# Substitutions in a minibinder against Acidocella ScpB

The target is ScpB, a subunit of the SMC-Scp complex, from Acidocella: MSETDQNQALRLAEAVVFAATQPVTPRVLANLLPEDADVDAVMAALAALYAPRGVNLVQVAGGWQFRTAPDIAPALRKVVELPRRLPRVAMETLAIVAYHQPVTRTEIEEIRGASLSQTTLDLLLENGLVTPKGRRETPGRPTLWGTTPAFLAQFGLNSLRDLPRREELLIDPSGPSTAAAPAEAGTSA

The starting minibinder has 64 residues: SSEELKKKLEAFAKKQGLPTDEFYVDEDGKLRFPDDDDDDDDGLSANADIIIKKLYLFLYFRWI

Predicted complex (target, then binder):
Amino acid sequence: MSETDQNQALRLAEAVVFAATQPVTPRVLANLLPEDADVDAVMAALAALYAPRGVNLVQVAGGWQFRTAPDIAPALRKVVELPRRLPRVAMETLAIVAYHQPVTRTEIEEIRGASLSQTTLDLLLENGLVTPKGRRETPGRPTLWGTTPAFLAQFGLNSLRDLPRREELLIDPSGPSTAAAPAEAGTSA
Amino acid sequence: SSEELKKKLEAFAKKQGLPTDEFYVDEDGKLRFPDDDDDDDDGLSANADIIIKKLYLFLYFRWI
């Protein structure tokens, strides 16, 4: 592909990601860009152009999106009114679903140590953050819950692999005074 | 203890690149945020698993 064609592909990709209200998928980019364009190479080049800027190109939910640079976002919170957060109970529930999915309502309640109101679950559904993922084959065949692509987009994740890994969540650097379990041996036994 | 929990959460936040000075743990062991004192968050208990508290903290600062 010529340098002029590469530059045009970059400008098209930039414009579509800027205009989109949702992460732009590779399929959309393949349909937009010249048939012989290497979508991955174009998007890598575009990301490099934005790396030093206050807005960065990132992969979230299997697509591409512009977002404010992580080091700039705190300063912006002081001058820009943030969207309303979910209630604490809903955010806690969402964390449980994200980490333990697929998970039933009863299992969520056991992990929480408290009942889960239908209002909380409805709120997560209405925000599109969780969805039924099937049923567990136990008496009652309760619904299994999991997160959605909208969850990934809301939290700026490309996939669930971008959540803190289990070992990162289990390791506590507070030192050897927690005693019998050095770092790797400290996974719950 | 609330002090041990706070240290664990701060260490996690630092490793994840999250703010370490925008949350605290109260006397009851609940995770709290200074700018969010009127809410329905009495459901986030002191007994919640440390793993869940860490993941909650991770998600809290990524809500956009």

The binder's second helix lies across a hydrophobic target surface that includes Ala95, Tyr99, Phe155 and Leu169. Target Arg85, Arg88 and Glu92 line one side, and the target loop carrying Asp172 meets the binder's first helix.

All structures and binding outcomes here come from computation, and none has been measured. Each candidate is compared with its parent, the best design up to that point.

## R32Q/F33A

Binder Arg32, on a strand, grazes target Arg88, while neighboring Phe33 rests against it. The substitutions are predicted to reduce affinity. Gln32 hydrogen-bonds to Arg88, but Ala33 loses contact, and binder Lys54 gives up its salt bridge to target Asp172. The new hydrogen bond probably cannot replace an aromatic ring against the arginine.

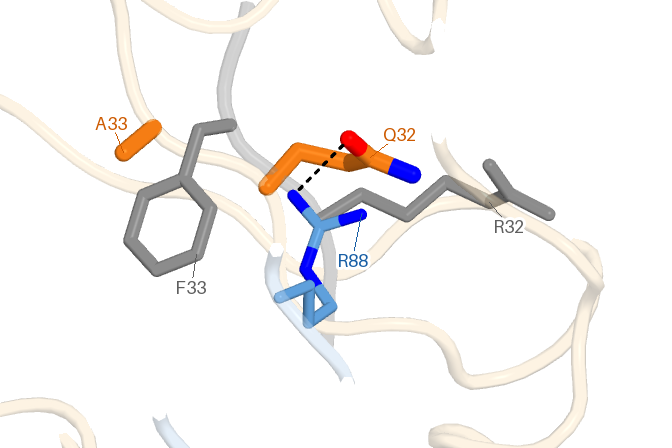
R32Q/F33A beside target Arg88, with old side chains in gray, new ones in orange and target residues in blue. Here and below, any dashes link polar atoms that lie close in one sampled model; the text counts only contacts that most of the models share.

## L44K/I51F

Binder Leu44 lies against target Glu92, and Ile51, in the second helix, against target Tyr99, Leu169 and Leu170. Engagement likely remains steady. Lys44 moves to target Ala114, while Phe51 keeps both leucines and trades Tyr99 for His100 and Ile111. Contacts with the target's 171–173 stretch thin out, so gains and losses may cancel. The parent stays.

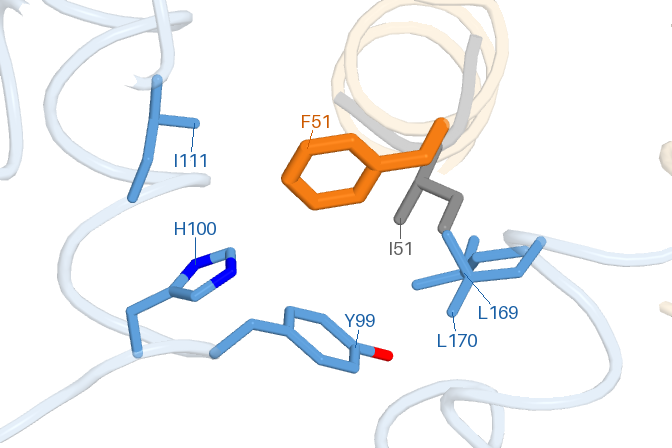
I51F with target Tyr99, His100, Ile111, Leu169 and Leu170.

## D41Y/I52S

Binder Asp41, in the acidic loop, forms a salt bridge with target Arg88, and Ile52 touches target Ile96. The modelled association seems to deteriorate. Tyr41 reaches Arg88 and Val89 but carries no charge, and Ser52 falls away from the target. Either the lost ion pair or the lost hydrophobic contact could be responsible.

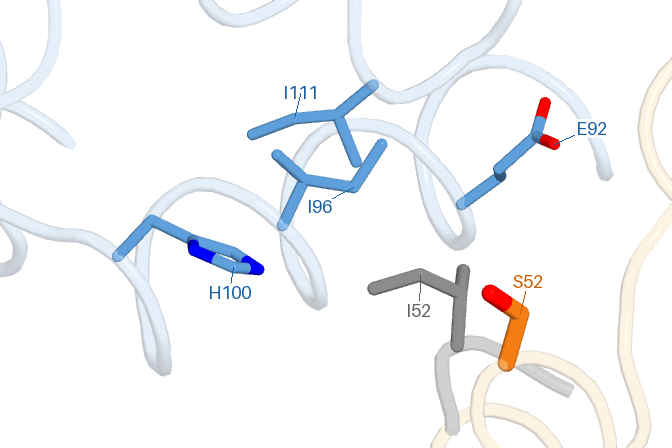
I52S with target Glu92, Ile96, His100 and Ile111.

## D40N/L44F/W63F

Binder Asp40 has no lasting partner, Leu44 meets target Glu92, and Trp63, near the C-terminus, sits among target Arg85, Leu86, Leu129, Gln154 and Phe155. The computed verdict is destabilizing for binding. Asn40 stays free, Phe44 shifts to target Arg88, and Phe63 keeps that pocket except for Leu129. The smaller ring may fill it less well, although the loop substitutions could contribute.

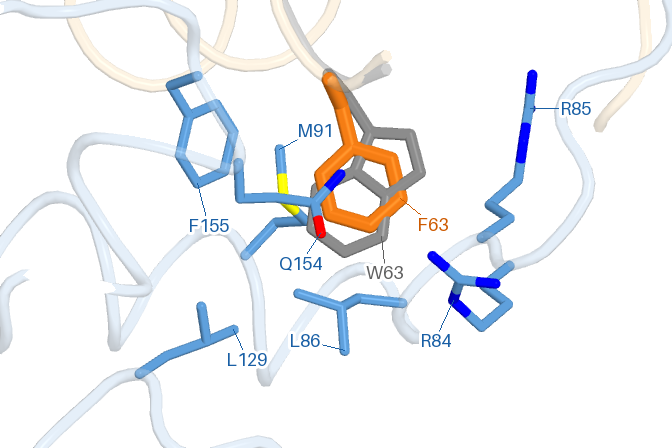
W63F with target Arg85, Leu86, Leu129, Gln154 and Phe155.

## Q16E/D40N/I51V

Binder Gln16, in the first helix, brushes target Pro164 and Glu168; Asp40 is free, and Ile51 meets target Tyr99, Leu169 and Leu170. Predicted binding is weaker than in the parent. Val51 retains those partners, Asn40 skims target Arg88, and Glu16 loses contact. Repulsion between Glu16 and target Glu168 is plausible, but the contacts do not settle the cause.

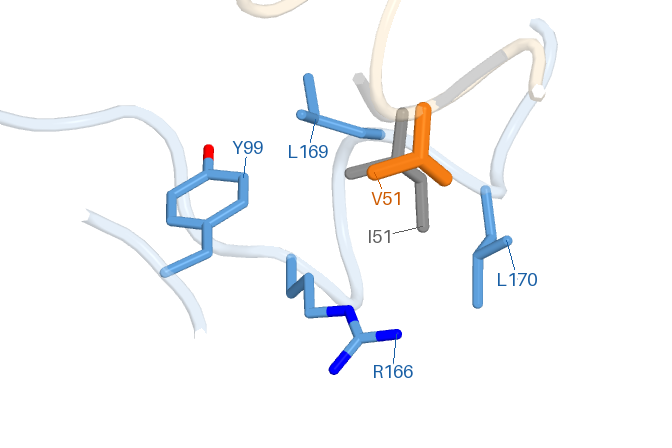
I51V with target Tyr99, Arg166, Leu169 and Leu170.

## R62N/I64Q

Binder Arg62, ending the second helix, hydrogen-bonds to the backbone of target Phe155 and Gly156. Terminal Ile64 only brushes target Arg67, Pro83 and Gln154. The pair is predicted to enhance affinity and becomes the parent.

Asn62 gives up those hydrogen bonds but stays against Phe155. Gln64 hydrogen-bonds to Arg67 and pairs its backbone with that of Gln154. An amide may suit this polar rim better than isoleucine, though the two substitutions cannot be judged separately.

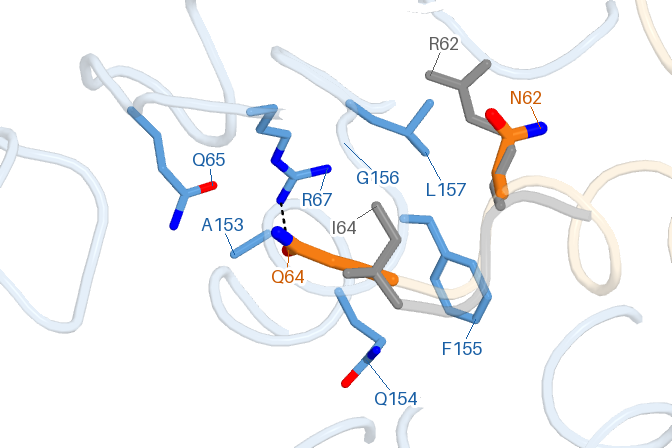
R62N/I64Q with target Arg67, Gln154, Phe155 and Gly156.

## I52Q/W63L

In this parent, binder Ile52 touches target Ile96 and Ile111, while Trp63 contacts target Arg84, Arg85, Leu86, Met91, Gln154 and Phe155. Predicted engagement fades sharply. Gln52 keeps only Ile111, Leu63 keeps only Gln154 and Phe155, and binder Tyr60 lets go of Arg85. Leucine seems unable to span the pocket as the indole does, and a polar residue at 52 may compound the loss.

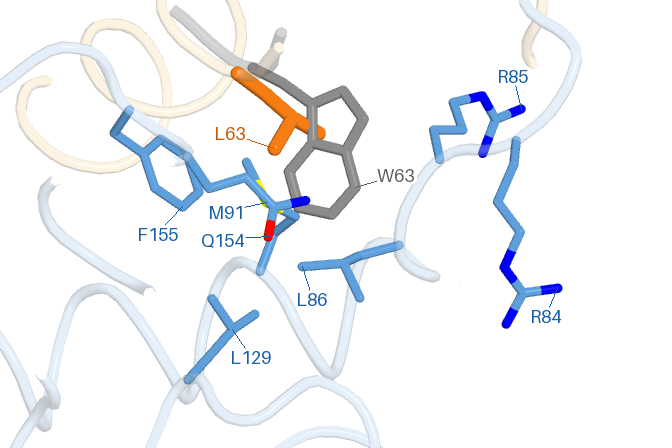
W63L with target Arg84, Arg85, Leu86, Met91, Gln154 and Phe155.

## K15R/S45D/A48L

Binder Lys15, in the first helix, grazes target Ile171. In the loop before the second helix, Ser45 has no regular partner and Ala48 just reaches target Glu92. The modelled association seems to improve, and all three substitutions are carried forward.

Arg15 lies along Ile171 and hydrogen-bonds to the backbone of target Glu168 and Ile171. Leu48 settles against Glu92, which Asp45 merely skims. The guanidinium's extra donors and the leucine's greater surface are both plausible contributors.

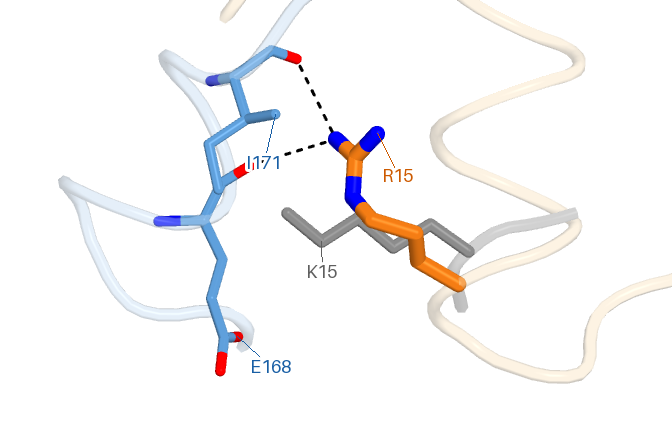
K15R with target Glu168 and Ile171.

## S1M/S2K/W63Y

Binder Ser1 and Ser2 stay clear of the target, while Trp63 now contacts target Arg85, Leu86, Met91, Gln154 and Phe155. The computed effect on binding is destabilizing. Met1 and Lys2 remain free, which points to position 63. Tyr63 hydrogen-bonds to the backbone of target Arg84 but loses Arg85 and Met91, suggesting that a broad ring matters more here than an added hydrogen bond.

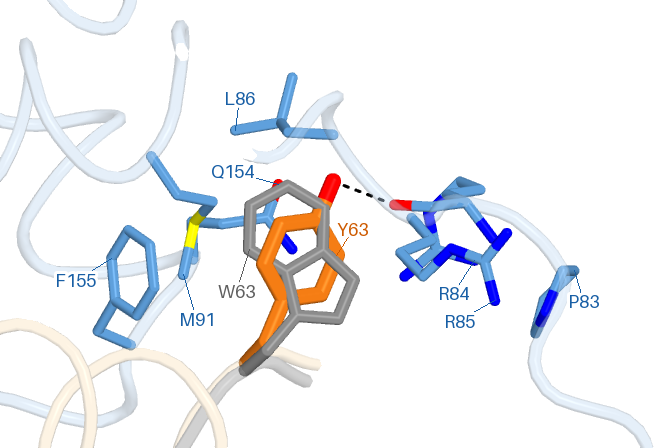
W63Y with target Arg84, Arg85, Leu86, Met91, Gln154 and Phe155.

## E3Y/D37A

Neither binder Glu3, in the first helix, nor Asp37, in the acidic loop, holds a persistent target contact. Predicted binding is about as strong as in the parent, which is retained. Tyr3 and Ala37 find no partners either, consistent with both lying outside the interface.

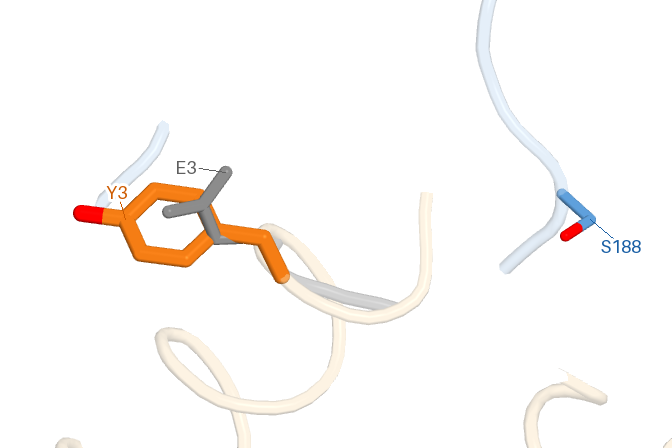
E3Y with target Ser188.

## E4D/L48M/K54A

Binder Glu4 is free and Leu48 meets target Glu92. Lys54, in the second helix, hydrogen-bonds to the backbone of target Leu169 and Ile171 and forms a salt bridge with Asp172. This set is predicted to reduce affinity.

Asp4 stays free and Met48 extends to target Ile111 and Arg112, but Ala54 keeps only a nonpolar contact with Leu169. Binder Lys8 and Arg15 also lose contacts with that target loop, so removing the lysine's amine probably loosens this whole edge.

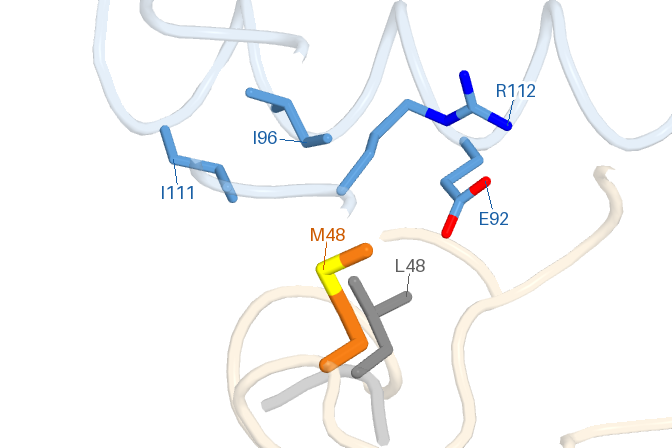
L48M with target Glu92, Ile96, Ile111 and Arg112.

## K8R/I51A/Y60F

Binder Lys8 rests on target Asp172 and Pro173, and Ile51 on Tyr99, Leu169 and Leu170. Tyr60 lies against target Arg85, with a backbone hydrogen bond to it. Engagement likely remains steady, and the parent is kept.

Arg8 forms a salt bridge with Asp172, perhaps offsetting Ala51's loss of Leu170 and binder Arg15's lost hydrogen bonds. Phe60 preserves both Arg85 interactions, so the hydroxyl appears dispensable. Tolerance of alanine at 51 also argues against size alone explaining the Val51 candidate.

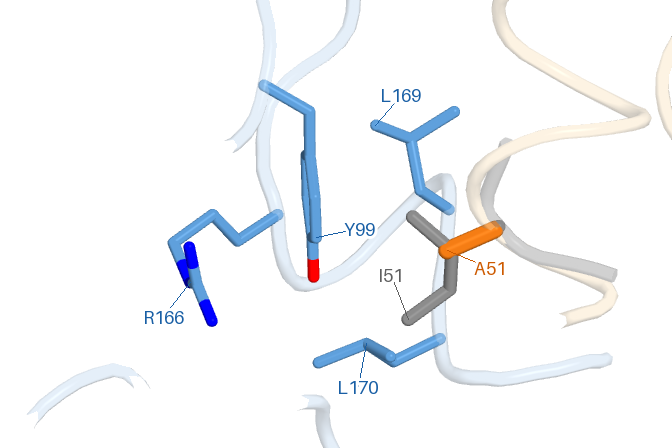
I51A with target Tyr99, Arg166, Leu169 and Leu170.

## L44V/N62R/Q64I

Binder Leu44 now only grazes target Glu92. Asn62 touches target Phe155, and Gln64 meets Arg67, Gln154 and Phe155; both revert here to their starting residues. The modelled association seems to hold, leaving the parent in place.

Val44 sits against Glu92, Arg62 regains its hydrogen bonds to the Phe155 and Gly156 backbone, and Ile64 largely disengages. The earlier advantage of Asn62 and Gln64 may therefore depend on context, or Val44 may compensate.

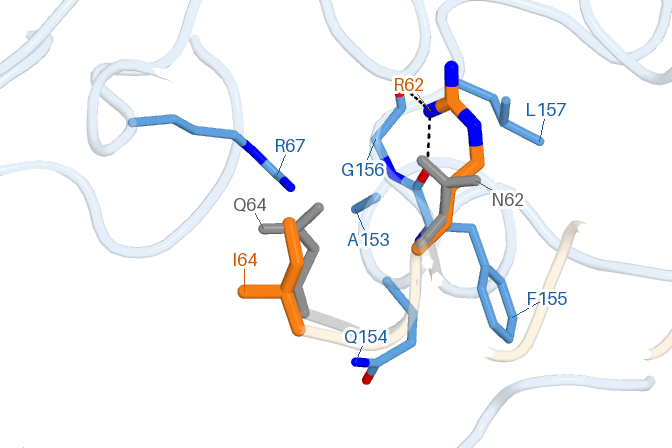
N62R/Q64I with target Arg67, Gln154, Phe155, Gly156 and Leu157.

## K54L/W63R

Binder Lys54 ties down the target loop at Leu169, Ile171 and Asp172, while Trp63 occupies the pocket between target Leu86 and Phe155. The computed verdict is strongly destabilizing for binding. No reliable bound arrangement emerges, so new contacts cannot be read. Leucine cannot make the lysine's polar bonds, and arginine would bring positive charge near target Arg85; either could be costly.

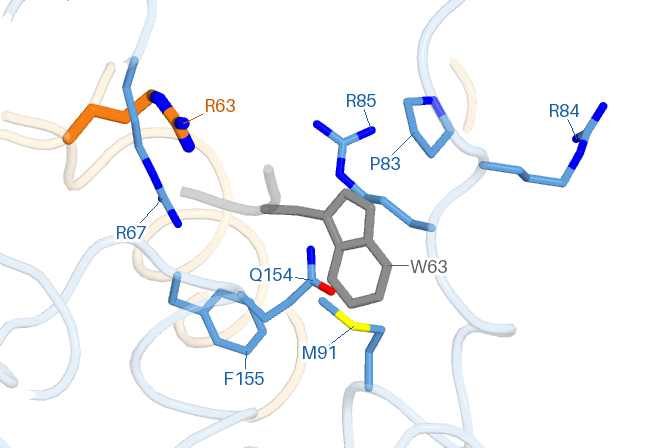
W63R, with the variant laid onto the parent's pose, among target Arg84, Arg85, Met91, Gln154 and Phe155.

## K54N/Y56K/L59Q

All three positions lie in the binder's second helix. Lys54 grips the target loop around Asp172, Tyr56 contacts target Arg88, Met91 and Glu92, and Leu59 contacts Ala95, Phe151 and Phe155. Predicted binding is weaker than in the parent.

The binder adopts a different pose, with Asn54 against target Pro164, Lys56 close to the like-charged Arg88, and Gln59 touching Phe155 and hydrogen-bonding to Gln154. Polar side chains probably suit this hydrophobic face poorly, though no single substitution can be blamed.

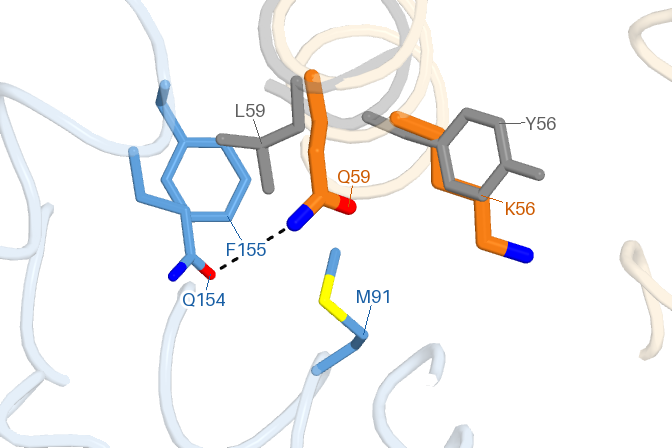
Y56K/L59Q, with the parent laid onto the new pose, near target Met91, Gln154 and Phe155.

## R15W/I51F/W63K

Binder Arg15 hydrogen-bonds to the backbone of target Glu168 and Ile171, Ile51 meets Tyr99, Leu169 and Leu170, and Trp63 fills its pocket by Phe155. Predicted engagement falls steeply, and the model cannot place the binder with any certainty. Phe51 was tolerated in an earlier combination, so suspicion falls on losing the guanidinium at 15 and, especially, on putting lysine into the indole's arginine-bordered pocket.

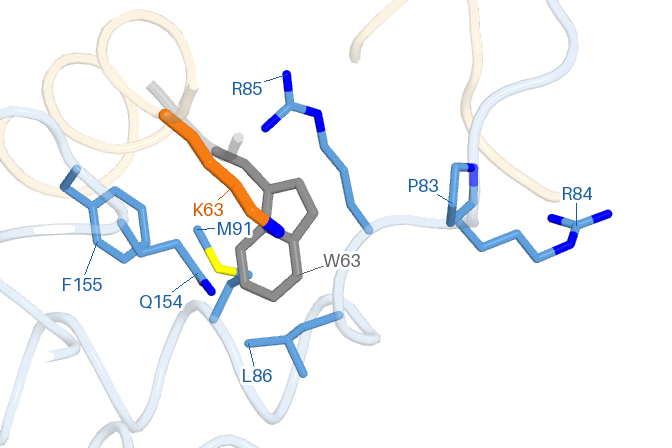
W63K with target Arg84, Arg85, Leu86, Met91, Gln154 and Phe155.

## The resulting design

The best design carries K15R/S45D/A48L/R62N/I64Q: SSEELKKKLEAFAKRQGLPTDEFYVDEDGKLRFPDDDDDDDDGLDANLDIIIKKLYLFLYFNWQ

It is predicted to bind far better than the starting design, with a confidently modelled interface.

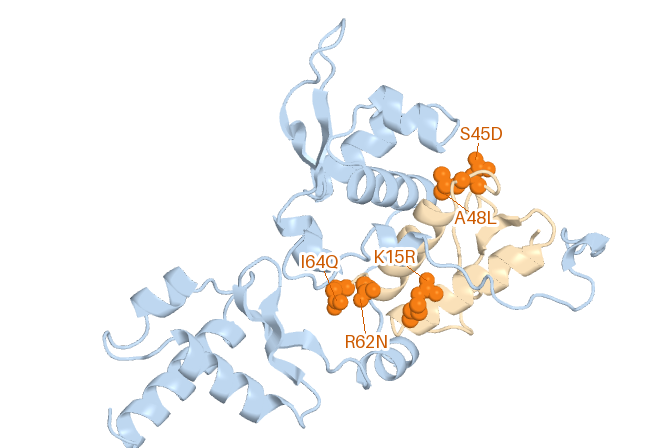
The final complex, with the target pale blue, the binder pale orange and side chains that differ from the start as orange spheres.

## What ScpB wants from a binder

The predictions favor a hydrophobic helical face, with binder Ile52, Leu55, Tyr56, Phe58 and Leu59 covering the target from Met91 and Tyr99 across to Phe155 and Pro164. Leu55 and Phe58 were never varied, so their importance is inferred from contacts. Trp63 has the most consistent support: every candidate replacing it fares worse, although each carries other substitutions.

Around that core, the models favor Lys54, probably helped by Arg15, donating hydrogen bonds to the target's 168–171 backbone, with the lysine also pairing with Asp172. Target Arg88 appears to prefer aromatic and acidic neighbors, such as binder Tyr56 and Asp41. Leu48 against target Glu92 and Gln64 beside Arg67 are reasonable choices with less certain individual value, while binder positions 3, 37 and 51 look more permissive.

The predictions argue against smaller or positively charged residues at 63, uncharged residues at 54, and polar residues at 52, 56 or 59.